Client: The target is an OB domain-containing protein from unclassified Theionarchaea, possibly just one domain of it. The site spans a helix, neighboring strands and loops.

Target sequence: MRRAPAVERDICDIDEHDIRVSVVGTVIKKDPIQYSMIIDDGTGSVTVFADKLFDVQSIIRVIGRPQIRGEPILDAEIVQDFTDFDLEFFKKVQEMES

Starting minibinder: GVSEELKQRFIKFLDDFIAVDHPEEVEVRKNIVLNDPDLLEKLEKYIDKTEKELGPYAKILYKAVAYLKSN

Folding the sequences together gives this model.
């Protein structure tokens, strides 16, 4: 009934045992034939399967289920346009020790 | 106290990052930020109360409150 909370990950740290992950990255490839994108966050790249695709160079957030079929992929549940997201605030928050 | 600029950045973060999964929880936190003079203490106590429901989001919310405290 309630969705599992998404865990925020760098792409390089995507874990096949995660139920639901959140990543933020830049679209580097769009494939409308396969309903997929590749996003890159500076730590790695991952293929994202989604109904809604964004143009190359868009900054997006993907919440989805990781699957391992040779390479990690994300089966997207939610794709958000993060062009106006306050990335500076987010990065500073992530740096805090709590 | 926390500056109005920093309050608005925190509210935007809640709306953009947390609300997609926890819209009711975000509305409570926004109300604390806008209306409560003891907002930092109240935010921490509310994260403590809702930690199970928030799951991994609880960690980033504690960090966000720590950032508000340090600035």
């Amino acid at each position: 009934m309630r969705r599992a909370p998404a865990v925020e990950r760098d792409i390089c740290d995507i874990d096949e045992h995660d139920i639901r992950v959140s990543v933020v990255g830049t679209v580097i490839k769009k494939d409308p034939i396969q309903y997929s994108m590749i996003i890159d966050d500076g730590t790695g790249s991952v293929t994202v399967f989604a109904d809604k695709l964004f143009d190359v160079q868009s900054i997006i957030r993907v919440i989805g289920r990781p699957q391992i079929r040779g390479e990690p992929i994300l089966d997207a549940e939610i794709v958000q346009d993060f062009t106006d997201f306050d990335l500076e605030f987010f990065k500073k928050v992530q740096e805090m020790e709590s | 106290g926390v500056s109005e600029e920093l309050k608005q950045r925190f509210i935007k973060f809640l709306d953009d990052f947390i609300a997609v999964d926890h819209p009711e929880e975000v509305e409570v936190r926004k109300n604390i930020v806008l209306n409560d003079p003891d907002l930092l203490e109240k935010l921490e106590k509310y994260i403590d109360k809702t930690e199970k429901e928030l799951g991994p989001y609880a960690k980033i919310l504690y960090k966000a409150v720590a950032y508000l405290k340090s600035n």

Consultant: The structures and binding effects here are a model's plausible estimates, not measurements. The binder's first and fourth helices face target F85, F89, F90 and V93, along with R61 and the loop around P5. Replaced residues are always the binder's, and their contact partners the target's.

Client: What does L6→K/K12→P do?

Consultant: It is predicted to bind far more weakly, with no reliable pose. L6 only grazes target F89, while K12 lies against F85 and hydrogen-bonds to the D84 backbone. Proline cannot supply that bond and may distort the first helix.

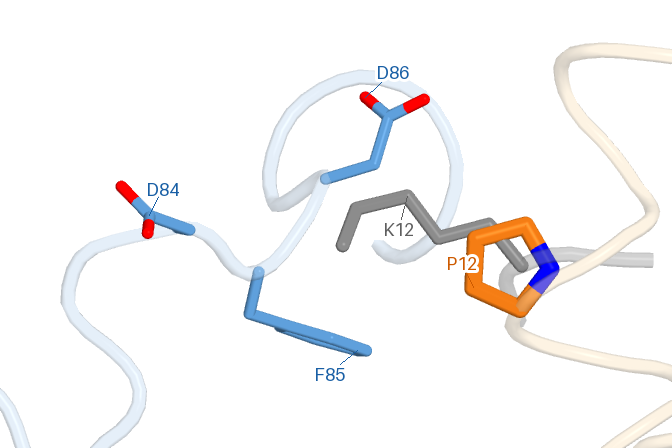
K12→P overlaid on the earlier pose near target D84, F85 and D86, with the old side chain gray, the new one orange and target residues blue. Throughout, dashed lines are the polar contacts of just the one model drawn; the description keeps to bonds found in a majority of the models.

Client: And R9→G/L54→N?

Consultant: Predicted affinity is much lower, and the binder's placement is uncertain. Glycine gives up R9's salt bridges to target D86 and E88 and its contact with F89. L54 hardly reaches P5, so any harm there might involve the binder's own fold.

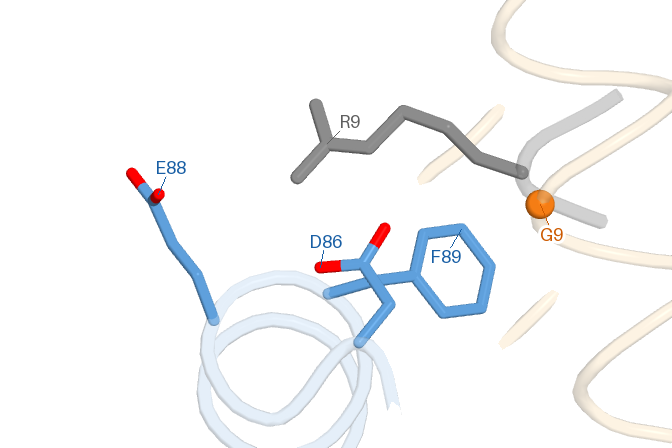
R9→G beside target D86, E88 and F89.

Client: How about F17→N/Y67→W?

Consultant: The pair is computed to be very unfavorable, leaving no dependable pose. F17 nestles among target E8, R61, F82, F85 and F90, a pocket that small, polar asparagine probably fills poorly. Tryptophan may crowd Y67's place against F89, K92, V93 and M96.

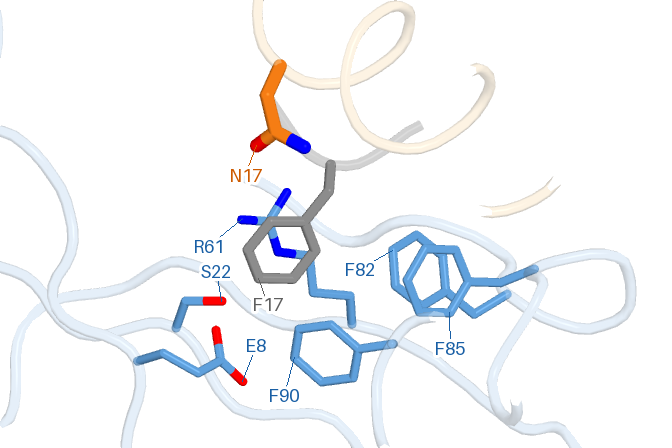
F17→N overlaid on the earlier pose among target R61, F82, F85 and F90.

Client: What about F13→Y/Y67→L?

Consultant: This is predicted to destabilize the complex greatly. L67 keeps the tyrosine's partners, and Y13 retains target F89 and F90 but loses F85. Binder K63 loses Q94, and binder R9 approaches the like-charged K92, which may outweigh a new contact from binder V20 to Q80.

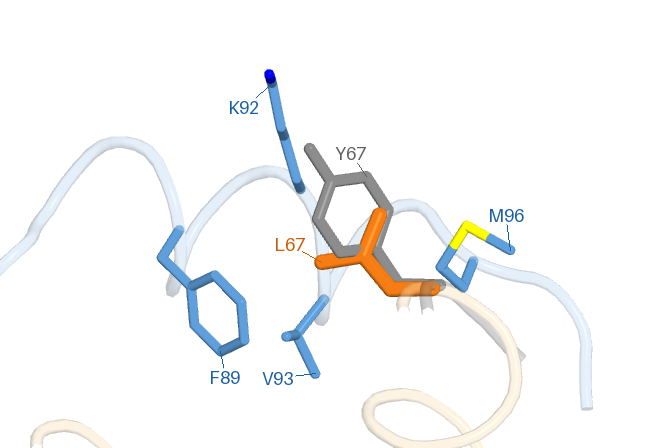
Y67→L against target F89, K92, V93 and M96.

Client: R9→L/D16→F/E53→F/K59→L?

Consultant: Much weaker binding is predicted, without a settled pose. Leucine cannot form R9's salt bridges, and phenylalanine adds bulk where D16 meets target F85 and makes a backbone hydrogen bond with Q80. E53 and K59 scarcely touch the target, so greasy side chains there may just be exposed.

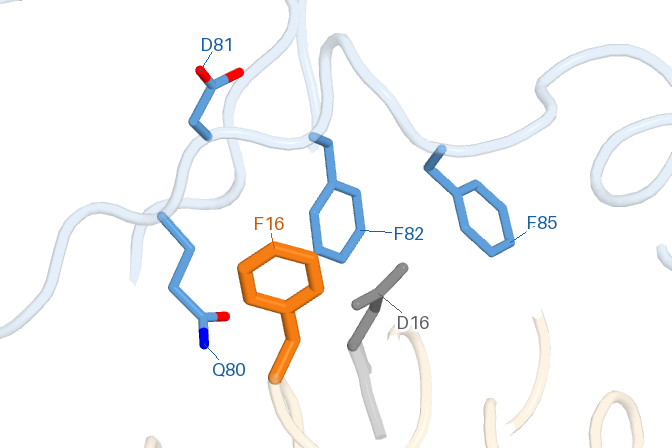
D16→F near target Q80, F82 and F85.

Client: What happens with F10→S/K63→T?

Consultant: Predicted affinity falls sharply, and no clear pose emerges. F10 rests on target F89; K63 stretches along V93, Q94, M96 and S98, hydrogen-bonding to the Q94 backbone. Both substitutes are probably too short for those roles.

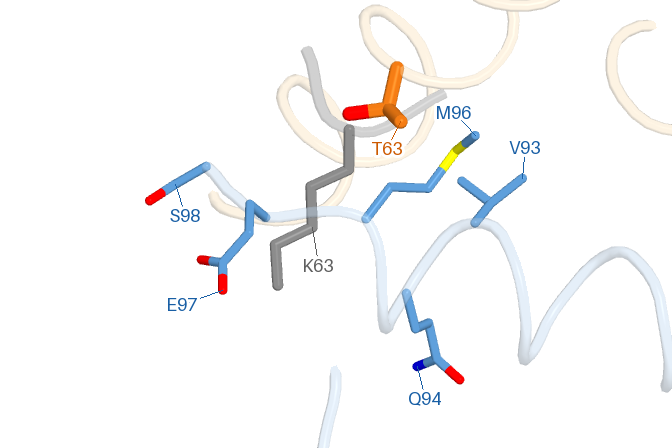
K63→T near target V93, Q94, M96 and S98.

Client: And L6→I/F17→L/E53→A/Y67→R?

Consultant: The set is computed to be highly unfavorable, with the pose in doubt. L6 and E53 are peripheral. Leucine removes the ring from the target's F82/F85/F90 pocket, and arginine puts positive charge where Y67 meets K92, so either could contribute.

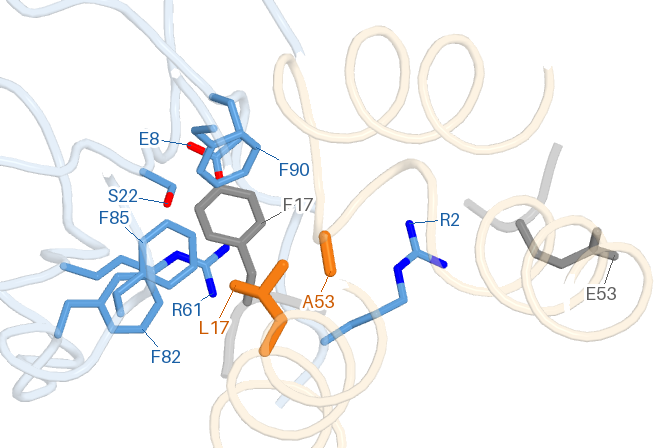
F17→L and E53→A with target R2, R61, F82, F85 and F90.

Client: How does P56→Y/Y57→I fare?

Consultant: It is predicted to bind much more weakly. P56 fits against target P5, A6 and V7, whereas Y56 meets E8 instead. I57 loses the tyrosine's P5 contact and R61 hydrogen bond, and binder K63 again loses contact with Q94. The grip on the target's N-terminal loop seems to matter.

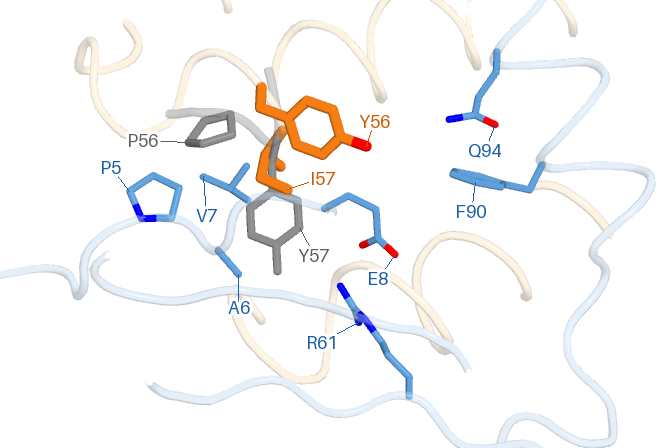
P56→Y and Y57→I near target P5, A6, V7, E8 and R61.

Client: What about D21→E/H22→L?

Consultant: This design is predicted to bind more tightly and becomes the current lead. D21 forms salt bridges with target R3 and R20. The longer E21 keeps R20, gives up R3, reaches P5, A6 and I63, and hydrogen-bonds to the A6 backbone. L22 meets R2 and P5, where histidine had no lasting contact. Together they plausibly secure that loop.

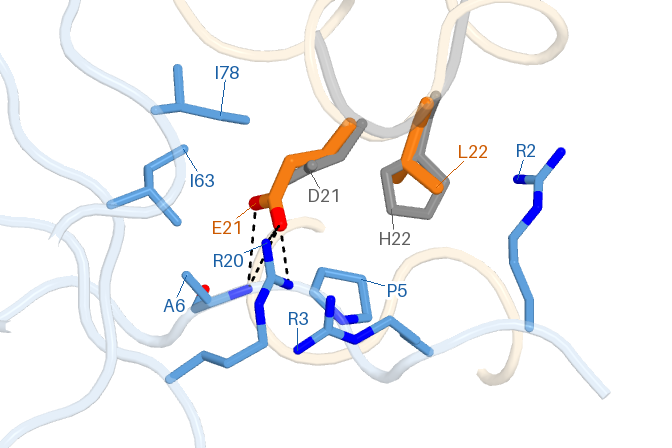
D21→E and H22→L with target R2, R3, P5, A6, R20 and I63.

Client: From there, F17→Q/V20→K/K63→Y/A64→L?

Consultant: Predicted affinity is far lower, with no trustworthy pose. Glutamine removes the pocket's ring, lysine puts charge where V20 meets target I78 and Q80, and tyrosine displaces K63's flexible link to Q94. Leucine may overfill A64's space against V93.

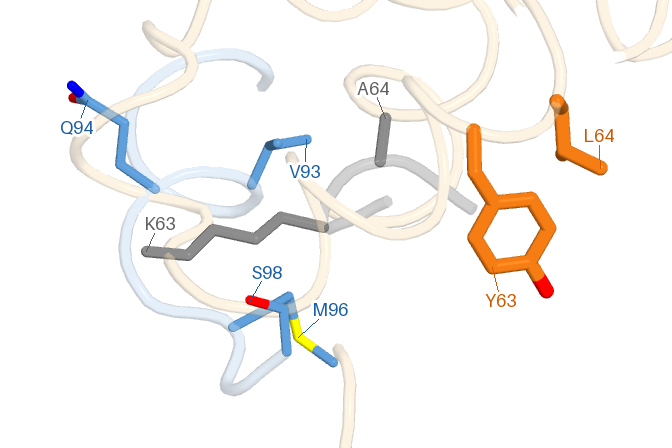
K63→Y and A64→L overlaid on the earlier pose near target V93, Q94 and M96.

Client: And E21→D/L22→M/P56→L/Y57→F?

Consultant: These are predicted to destabilize the complex severely. D21 keeps only the target R20 salt bridge, M22 has no stable partner, and L56 holds only V7. F57 touches P5 and A6 but lacks the hydroxyl for R61. Binder E24 also loses a salt bridge to R2, so the hold on the loop apparently loosens throughout.

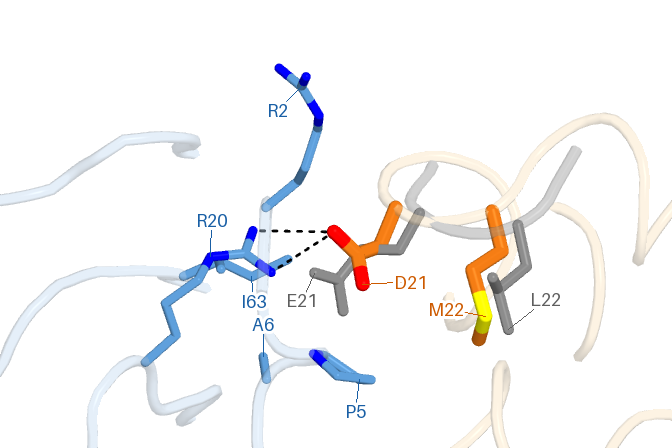
E21→D and L22→M with target R2, P5, A6, R20 and I63.

Client: F13→R/F17→H/L22→A/P56→V?

Consultant: Far weaker binding is predicted, and the pose is unresolved. F13 and F17 both meet target F85 and F90, which probably suit arginine and histidine poorly. The other replacements alter residues touching P5.

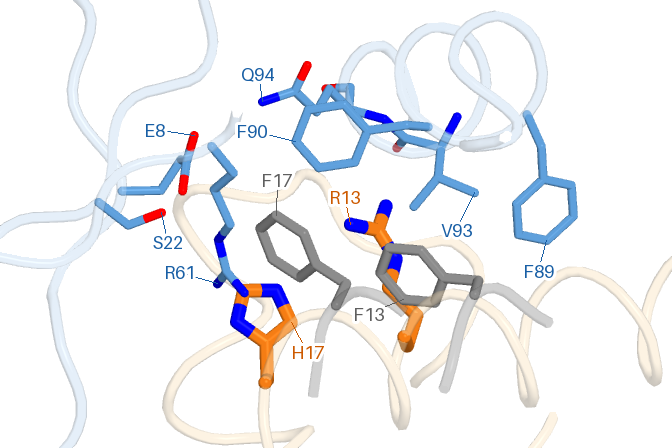
F17→H and F13→R overlaid on the earlier pose near target R61, F89, F90 and V93.

Client: What does R9→K/K45→E give?

Consultant: It is computed to be strongly unfavorable. K9 keeps target D86 and F89 but loses E88, and position 45 has no steady partner either way. Binder D16 loses its Q80 bond, while binder K63 trades side-on contact with V93 and Q94 for an M96 backbone bond. The contacts don't reveal which replacement causes this.

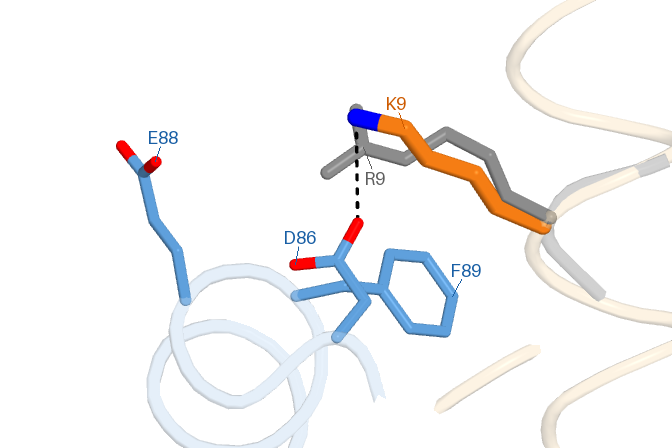
R9→K beside target D86, E88 and F89.

Client: And R9→K/D16→E/F17→Y/Y67→F?

Consultant: Predicted affinity is higher, making this the current lead, with E21 and L22 retained. Y17 keeps the pocket contacts and adds a hydrogen bond to target E8. E16 and F67 keep their predecessors' partners, and K9 again holds D86 and F89 without E88. Binder F10 loses F89, K12 its D84 bond, and F13 its F85 contact. The new hydroxyl is a plausible source of the gain, but it is not isolated. Evidently K9 can be tolerated.

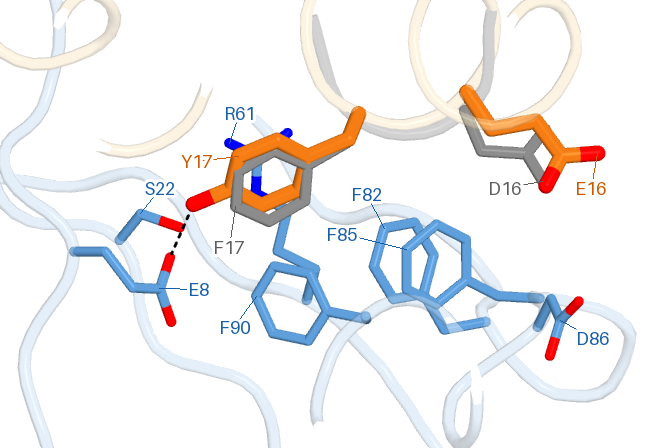
F17→Y and D16→E among target E8, R61, F82, F85 and F90.

Client: What about E16→V/F67→E?

Consultant: The pair is predicted to bind far more weakly, with no convincing pose. Branched valine suits a helix less well than E16, which lies against target F85. Glutamate puts charge where F67 covers the oily F89, V93 and M96.

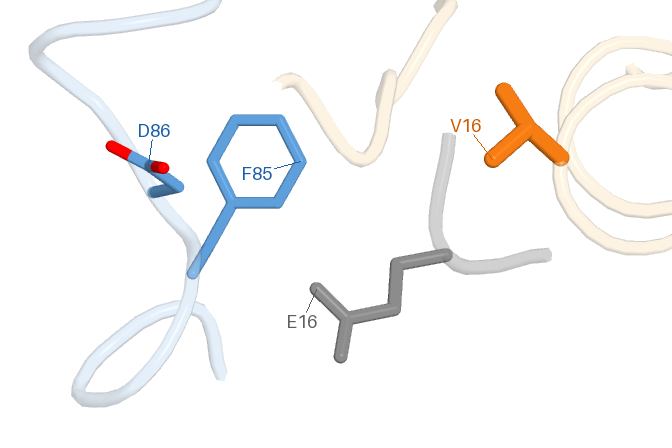
E16→V overlaid on the earlier pose beside target F85 and D86.

Client: K9→Y/E16→L?

Consultant: Predicted affinity drops steeply, and the placement is unreliable. Tyrosine cannot make K9's salt bridge to target D86. Leucine could still make E16's backbone bond with Q80, so its part is unclear.

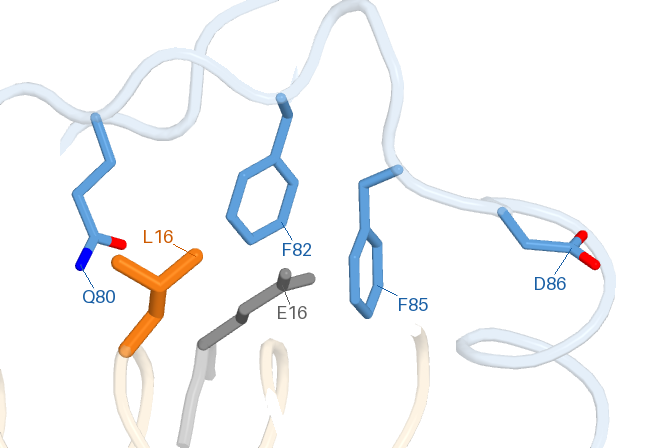
E16→L near target Q80, F82, F85 and D86.

Client: How about Y17→W/P56→V/K63→N/F67→N?

Consultant: This is predicted to destabilize the complex markedly, leaving the pose undetermined. Tryptophan may be too large for Y17's pocket, and valine reshapes the contact with target P5 through V7. Short asparagines probably cannot cover V93 and M96 as K63 and F67 do.

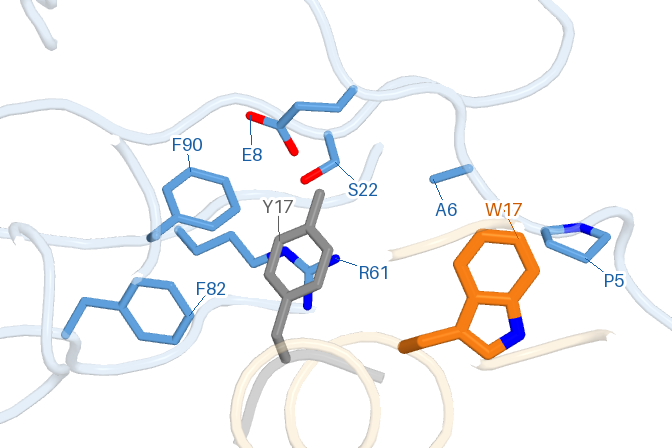
Y17→W overlaid on the earlier pose among target E8, R61, F82 and F90.

Client: And Y17→F/E51→D/P56→S/Y57→F?

Consultant: It is computed to be very unfavorable, with no firm pose. The hydroxyls bonding to target E8 and R61 disappear, as does the proline against P5 through V7; E51 has no steady partner. Earlier leads dock with F17, so that reversal alone seems an unlikely explanation.

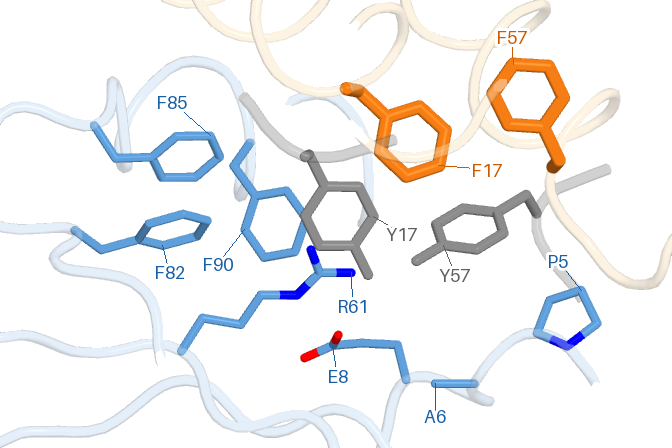
Y17→F and Y57→F near target P5, E8, R61 and F90.

Client: What of Y17→R/E21→R/K59→S/K63→E?

Consultant: Much weaker binding is predicted, again without a credible pose. Arginines replace Y17 beside target R61 and E21 near R20, inviting repulsion. Glutamate is poorly suited to K63's bond with the Q94 backbone, while K59 only brushes S98.

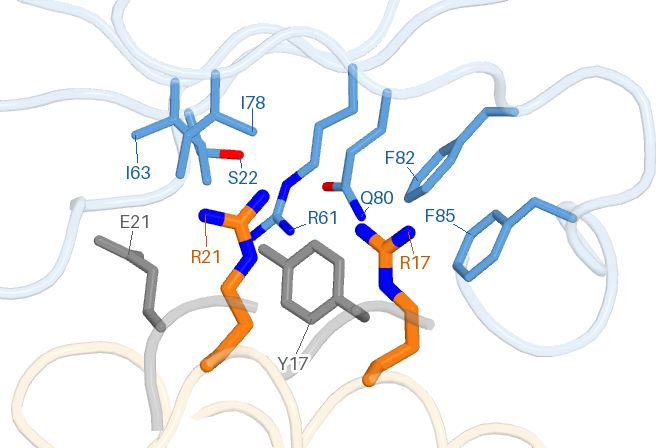
Y17→R and E21→R near target R61, I63, I78 and F82.

Client: Which design is best overall?

Consultant: The one carrying R9→K/D16→E/F17→Y/D21→E/H22→L/Y67→F. It is predicted to bind far more tightly than the start, with a confidently modeled interface.

Final sequence: GVSEELKQKFIKFLDEYIAVELPEEVEVRKNIVLNDPDLLEKLEKYIDKTEKELGPYAKILYKAVAFLKSN

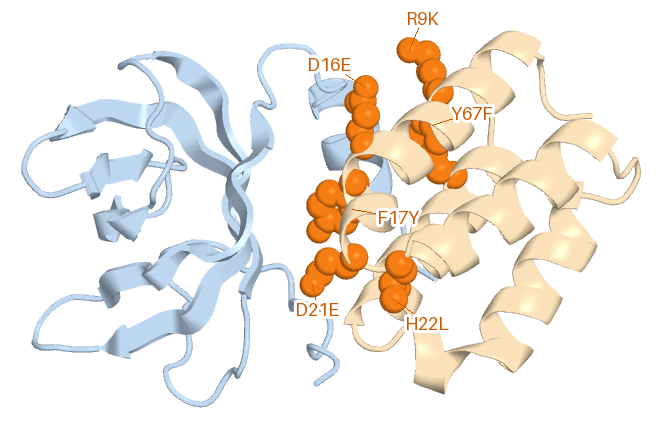
The final complex, with the target pale blue, the binder pale orange and side chains differing from the start as orange spheres.

Client: So what does this target want from a binder?

Consultant: The predictions favor aromatic rings on its hydrophobic patch: binder Y17 among target F82, F85 and F90 with a hydrogen bond to E8, F13 on F89 and F90, and F67 across F89, V93 and M96. Along the target helix, they favor small A64 against V93 and long K63 reaching the Q94 backbone. At the N-terminal loop, they favor binder E21, compact P56 and Y57, whose hydroxyl meets target R61. L22 arrives with E21, though its contacts do not persist in the final model. Position 9 suits a positive side chain facing target D86, and position 16 an acidic one.

The predictions disfavor designs that strip those rings, put proline at binder position 12, shorten K63 or loosen the hold on the loop. Since replacements always come in groups, these single-position preferences remain inferences.